Designing a minibinder against an autotransporter-associated repeat protein

The target is an autotransporter-associated beta strand repeat family protein from Burkholderiales, possibly just one domain of it. Its site consists of an exposed strand and the neighbouring loops and strand, and the binder has 82 residues. All structures and binding outcomes here are computed, not measured.

Target sequence: MDASKGGFYAVDNWRNDISGAGKLTKQGSGALKLSGNNTWSGGAQLEAGTLEADSVSAFGAGDVYVSGGTLASNAPGALAIRGKYTQLANSTLELNVGSAQQETLAVAGKMTAAGGILHVKFQGGYKPAVGDTINIIAATSFKGKFDTISVHGFSATPLYSNTGLQLRIGV

Starting binder: SVDFKSIDFRAIRDALRGGGAVKLEFPLPDGDTIVLDFRPDRVRVSLDGKTIEIPVSSPEEISDAMRERIEEAAERLERARQ

The predicted pose of the binder on its target:
Amino acid sequence: MDASKGGFYAVDNWRNDISGAGKLTKQGSGALKLSGNNTWSGGAQLEAGTLEADSVSAFGAGDVYVSGGTLASNAPGALAIRGKYTQLANSTLELNVGSAQQETLAVAGKMTAAGGILHVKFQGGYKPAVGDTINIIAATSFKGKFDTISVHGFSATPLYSNTGLQLRIGV
Amino acid sequence: SVDFKSIDFRAIRDALRGGGAVKLEFPLPDGDTIVLDFRPDRVRVSLDGKTIEIPVSSPEEISDAMRERIEEAAERLERARQ
Repeated sequence: MDASKGGFYAVDNWRNDISGAGKLTKQGSGALKLSGNNTWSGGAQLEAGTLEADSVSAFGAGDVYVSGGTLASNAPGALAIRGKYTQLANSTLELNVGSAQQETLAVAGKMTAAGGILHVKFQGGYKPAVGDTINIIAATSFKGKFDTISVHGFSATPLYSNTGLQLRIGV
Repeated sequence: SVDFKSIDFRAIRDALRGGGAVKLEFPLPDGDTIVLDFRPDRVRVSLDGKTIEIPVSSPEEISDAMRERIEEAAERLERARQ
């Protein structure tokens, strides 16, 4: 449909792009799936259940704050967070990785991982080899660490830096 | 007033079926905020500390028809603060 007015390939899903200074908060159980090209600047907050990005711009232009539940990305590329990303200990970040070289999460601001879980799965036919180093997260600055990192089908060694996270894949 | 055409009620309904809740906040130019609080059994529309509740029997009632009811509630709240 008309990609110049909204999100790439988002016409048939969450077609209604939310713009302006609005803010979204997901609470309780259940899953909220966002696939639109959203531009809201008030940000997104997840308190419980699942908040899923099905597009690279699903969370708009603001900060993302995860105090509980699972934030998941099934975006066909790097999920872009234009503000800050903060994750607390009672939270899970789930990333579906399709490339070793392109990070799956790109944070334009500061990322703070104050504990919690990073759960990594693979998509798009991508299959890592033992010994591969995978770019997972890129941020302008990265603080903290995850309490647990789980990679489907592999062991992994986290390689934290001041600007992100890579994983080295093992057996 | 605020245009709620951007709300995708299908995604919200799916979240509510799972027992969840979704809150949307729309700041107004004058600094007040309209809050839409979607719950499995009701939708609350709030402005300036006042709330109108729209009861629903199930998440299935969260549909495009709900937009008109929300708009009417928001308009009533805007008139009340003059």

At the start, the binder's first strand pairs with the target's, joining binder Ala21, Lys23 and Glu25 to target Gln27, Thr25 and Lys23 through backbone hydrogen bonds. Each variant is made from, and compared with, the best design so far, called the working design.

How would binding shift with E25W, which replaces a strand glutamate resting against target Lys23? Result: it is predicted to weaken sharply. No reliable pose emerges. The bulky indole may fit poorly where an acid could complement the lysine.

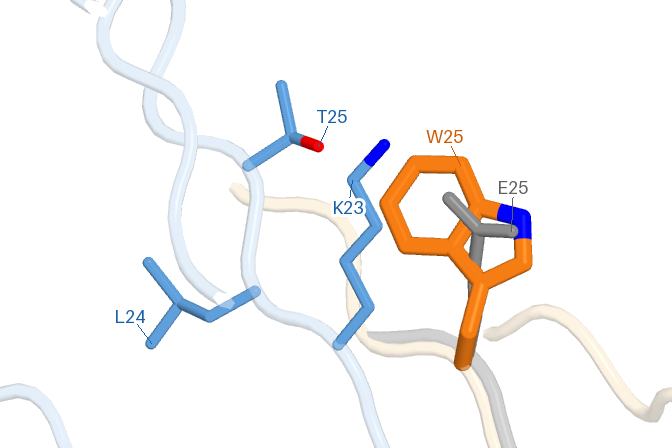
E25W near target Lys23, Leu24 and Thr25, with the old side chain gray, the new one orange and the target blue. Here and below, any dashes link polar atoms that lie close in one sampled model; only those that persist from model to model count as bonds in the text.

Binder Ile7, in a loop, has no lasting contact, while binder Lys23 lies against target Thr25. Is the I7V, K23Y variant a weaker or stronger partner? Result: much weaker, the prediction suggests. Its placement is uncertain, and either change could be responsible.

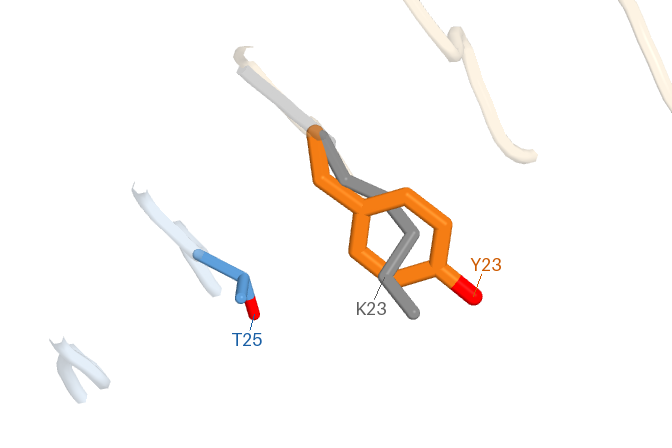
K23Y beside target Thr25.

Binder Arg10, in the first helix, makes no steady contact, and Glu25 meets target Lys23. Does R10K with E25I make the binder stick better? Result: no, predicted binding is far worse. There is no dependable pose. Losing the acid is again a possible cause, though it is not isolated here.

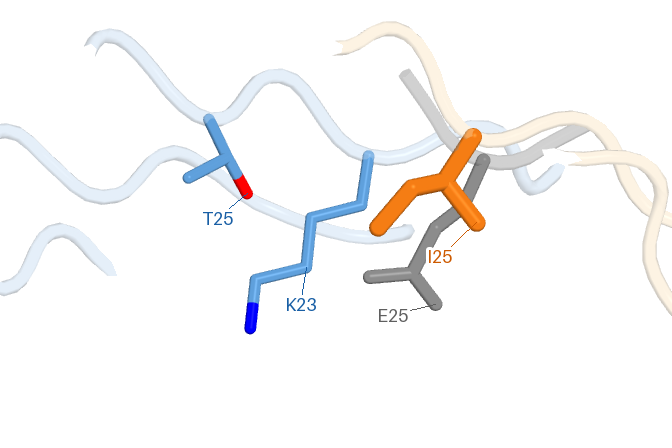
E25I near target Lys23 and Thr25.

What would follow from A15L and A21S, which alter a helix alanine touching target Leu32 and a strand alanine touching target Gln27? Result: binding would likely weaken greatly. The complex is too uncertain to show which change matters.

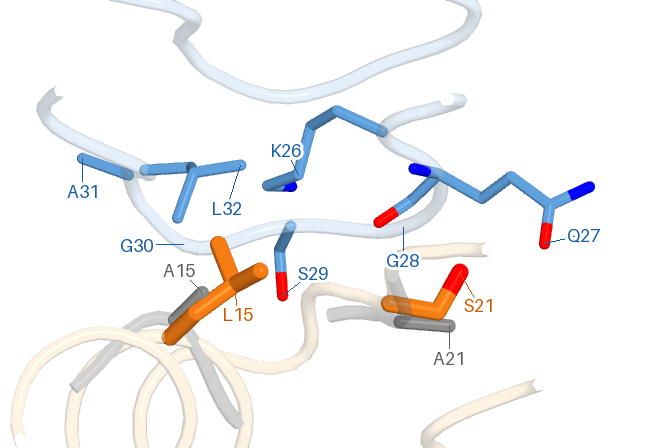
A15L and A21S with target residues Lys26 through Leu32.

Binder loop residue Ser6 grazes target Trp14 and Asn16 through Ile18, and helix residue Ala11 grazes target Leu32 and Lys33. Is the S6P, A11G variant weaker or stronger? Result: weaker, as modelled. The binder moves, bringing Pro6 against target Asn38 and Trp40, while Gly11 makes only faint contact. Glycine may loosen the helix, or proline may restrict the loop.

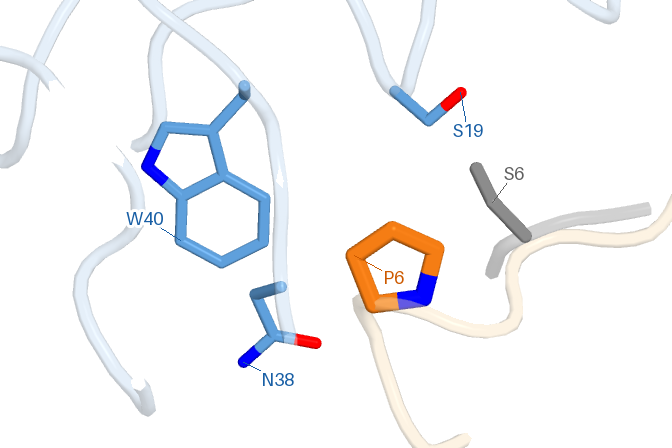
S6P near target Ser19, Asn38 and Trp40.

Do K5S and S6Q improve binding, given that binder Lys5 only brushes target Asn16 and Ser6 lightly meets the same target loop? Result: yes, predicted binding improves, and this becomes the working design. Ser5 has no steady contact and Gln6 just reaches target Thr39. In a shifted pose, binder Ile34 and Ala74 settle against target Trp14, though Glu25 stops packing against target Lys23. Covering the tryptophan may explain the gain, which belongs to the pair.

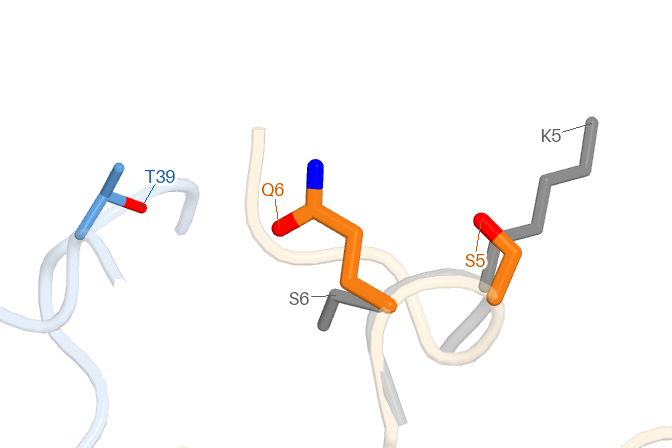
K5S and S6Q with target Thr39.

Binder Ala21 pairs with target Gln27, and Glu71, in the second helix, forms a salt bridge with target Arg15. How would A21V with E71M affect binding? Result: it is expected to fall steeply. No trustworthy pose remains. Crowding at the strand or loss of the charge pair could each account for this.

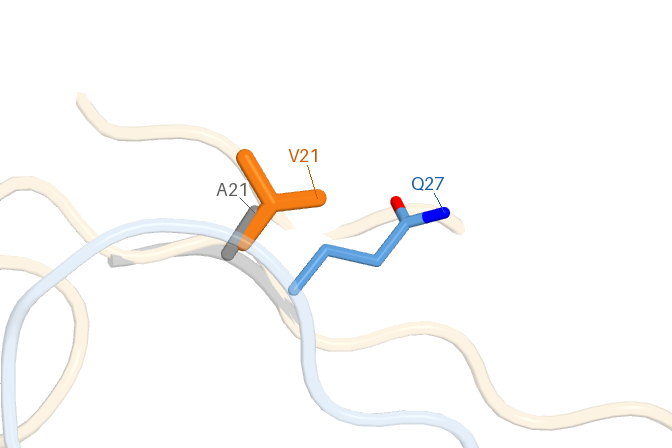
A21V beside target Gln27.

Is the binder a weaker or stronger partner with A11S, at the helix alanine that skims target Leu32 and Lys33? Result: weaker, by prediction. The pose shifts and Ser11 hydrogen-bonds to the backbone of target Lys33. That bond apparently fails to compensate for giving up alanine, which favors helices more than serine or glycine does.

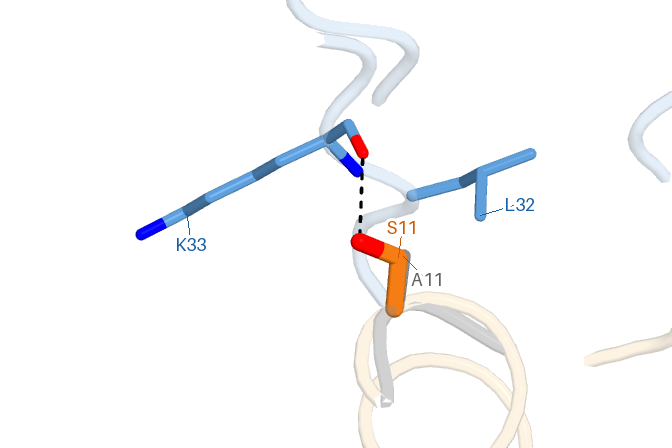
A11S near target Leu32 and Lys33.

Binder loop residue Val2 brushes target Arg15, and binder Lys23 rests on target Thr25. Does V2S with K23T help? Result: no, computed binding is far worse, with no settled pose. Both variants replacing this lysine fare badly, hinting that its long, flexible side chain is useful, but each carries another change.

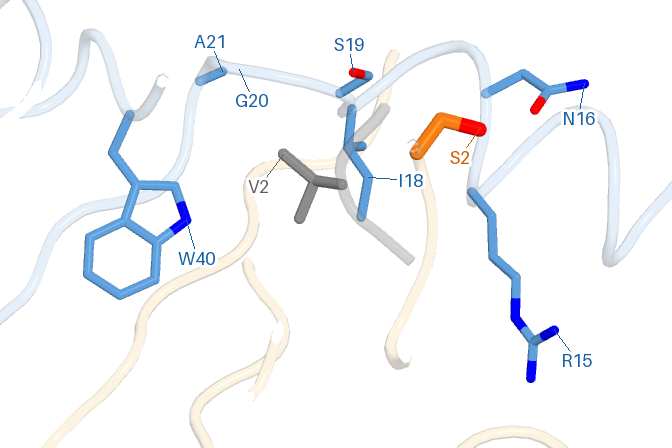
V2S near target Arg15, Asn16, Ile18 through Ala21, and Trp40.

How would binding respond to R39Y, in the binder's second strand, where arginine only just touches target Gln27? Result: it would probably weaken a great deal. Tyr39 finds no steady partner, the binder moves, and Ile34 and Ala74 leave target Trp14. The arginine may help position the binder despite its light contact.

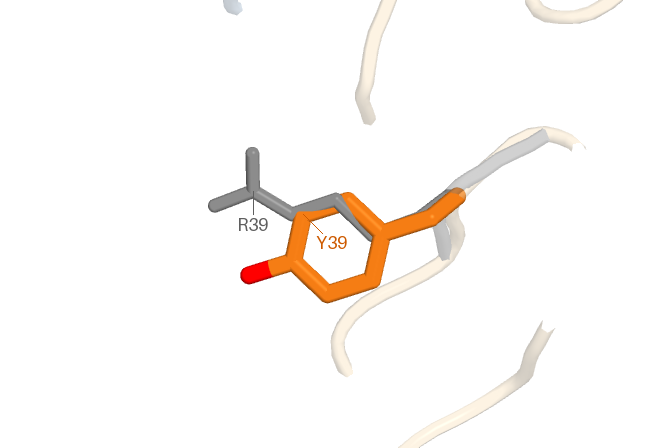
R39Y, with no target residue close enough to be drawn.

Binder strand residue Val22 nestles against target Leu32. Is the V22Y variant weaker or stronger? Result: much weaker, according to the prediction. No convincing pose is found, perhaps because a large ring with a hydroxyl cannot fit a nonpolar space suited to valine.

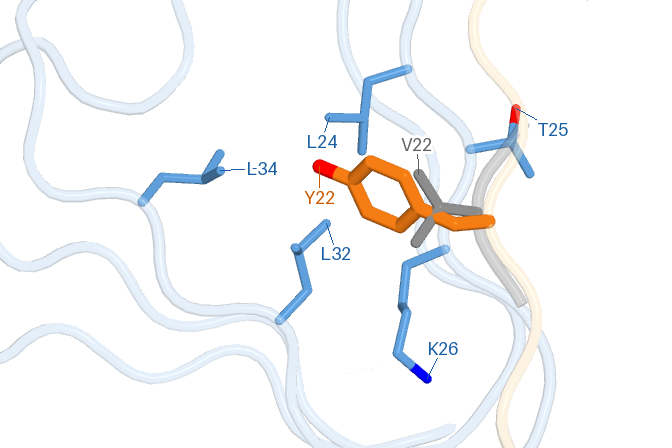
V22Y near target Leu24, Thr25, Lys26, Leu32 and Leu34.

Does the binder hold on better with G19T and A21H, replacing a loop glycine that grazes target Ser29 and the alanine paired with target Gln27? Result: no, predicted binding drops heavily and the pose is unresolved. The turn may need glycine's flexibility. Serine, valine and histidine at binder position 21 all accompany large losses, suggesting a preference for alanine, though none is tested alone.

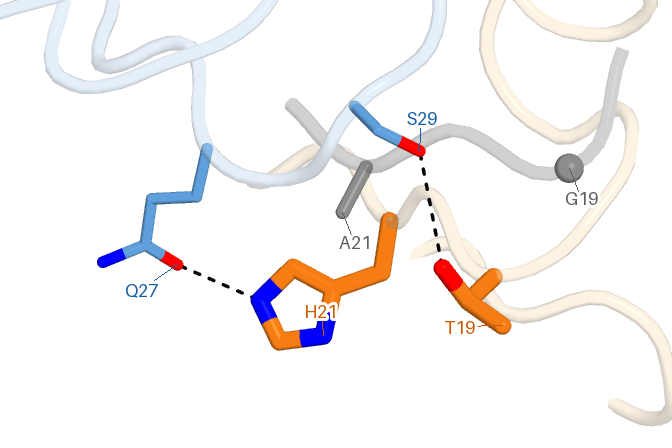
G19T and A21H near target Gln27 and Ser29.

Binder Ala15 touches target Leu32, and strand residue Phe26 lies against target Ile18. What would A15L with F26Y do to binding? Result: it would probably strengthen, and this becomes the working design. The pose shifts, placing Leu15 against target Lys26, with Tyr26 only skimming target Gly22. Binder Gln6 now hydrogen-bonds to target Trp14 and Asn16 through its backbone, and to the backbone of target Ser19 through its side chain. These gains seem to outweigh the lost contacts of binder Gly18, Val22 and Ile34 with target Gly30, Leu32 and Trp14, respectively. The earlier loss with A15L therefore may reflect A21S or the different background.

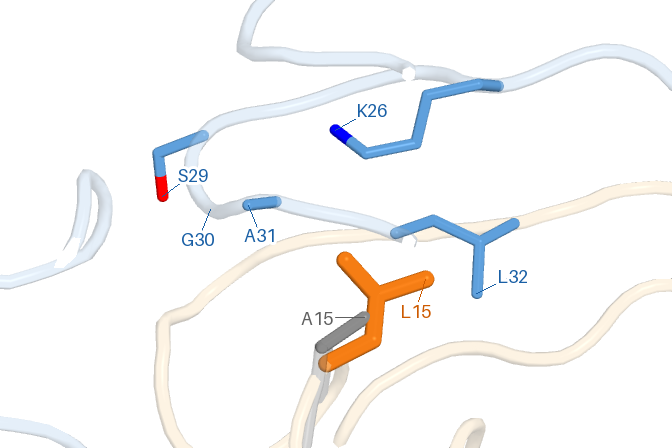
A15L near target Lys26 and Ser29 through Leu32.

Binder loop residue Asp8 lies against target Trp14 and hydrogen-bonds to the backbone of target Arg15. Is the D8H variant weaker or stronger? Result: stronger, as modelled, so D8H joins the working design. His8 keeps the tryptophan contact without that hydrogen bond. Binder Asp14 and Leu15 gain contacts with target Val11 and Leu32, respectively, while Ile7 leaves Trp14. A small polar ring may suit the indole better than a carboxylate does.

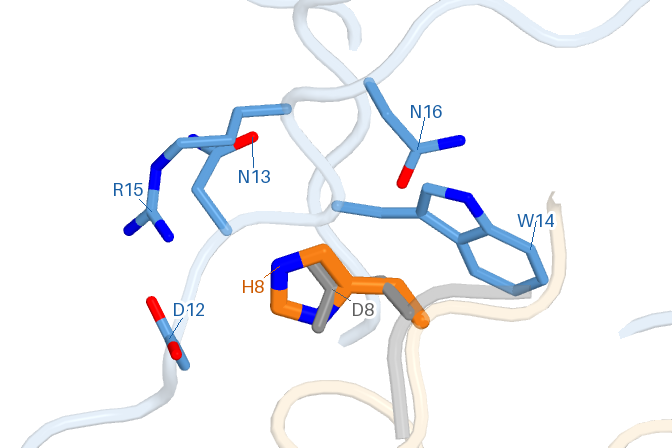
D8H near target residues Asp12 through Asn16, including Trp14.

Do H8F and E25Q improve binding, where binder His8 meets target Trp14 and Glu25 meets target Lys23? Result: no, it is predicted to be far worse. Phe8 still touches the tryptophan, and Gln25 keeps the backbone pairing but not the packing. As the pose shifts, binder Phe4 gains target Asn16 and Leu15 gains target Gly30 and Ala31, but Gln6 loses its hold on target Trp14, Asn16 and Ile18. That loss may be the cause, and either change could trigger it.

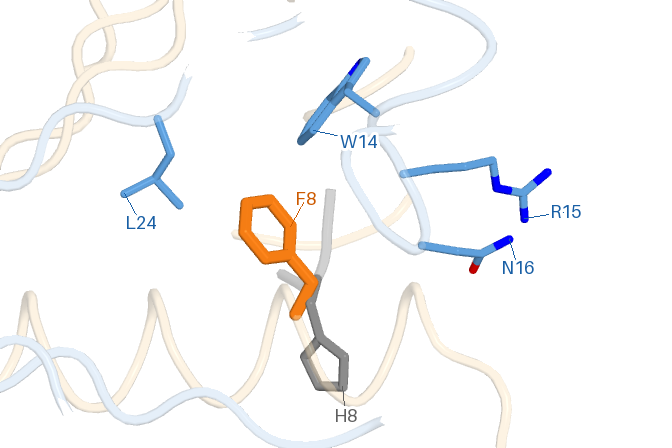
H8F near target Trp14, Arg15, Asn16 and Leu24.

The best design overall carries K5S, S6Q, A15L, F26Y and D8H. It is predicted to bind far better than the start, with a confidently modelled interface.

Final binder: SVDFSQIHFRAIRDLLRGGGAVKLEYPLPDGDTIVLDFRPDRVRVSLDGKTIEIPVSSPEEISDAMRERIEEAAERLERARQ

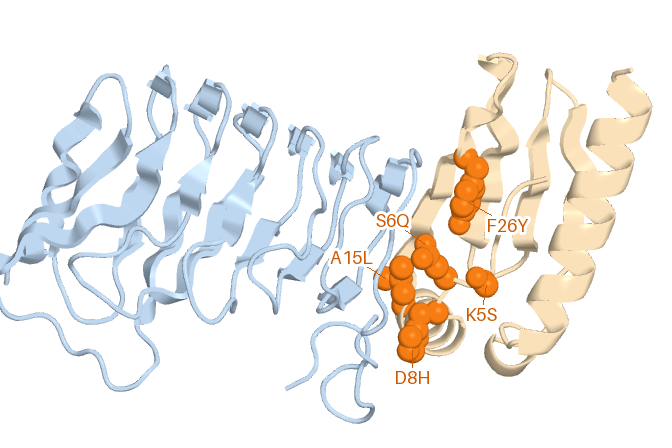
The final complex, with the target pale blue, the binder pale orange and side chains that differ from the start as orange spheres.

The predictions favor a binder that pairs with the target's strand from Lys23 to Gln27, using Ala21, a compact nonpolar Val22, Lys23 and an acidic Glu25. Binder Gly18 and Gly19 hydrogen-bond to target Ser29, Arg39 bonds to target Gln27, and Leu15 covers target Lys26 and Leu32. Target Trp14 is a second anchor, surrounded by binder His8 and the nonpolar Ala11, Ile12 and Leu24. Nearby, the polar Gln6 grips the target loop and Arg10 forms a salt bridge with target Asp12.

The predictions disfavor large aromatics in place of binder Val22, Glu25 or Arg39, and serine in place of Ala11. They also caution against replacing binder Ala21 or Lys23, though that evidence comes only from paired changes.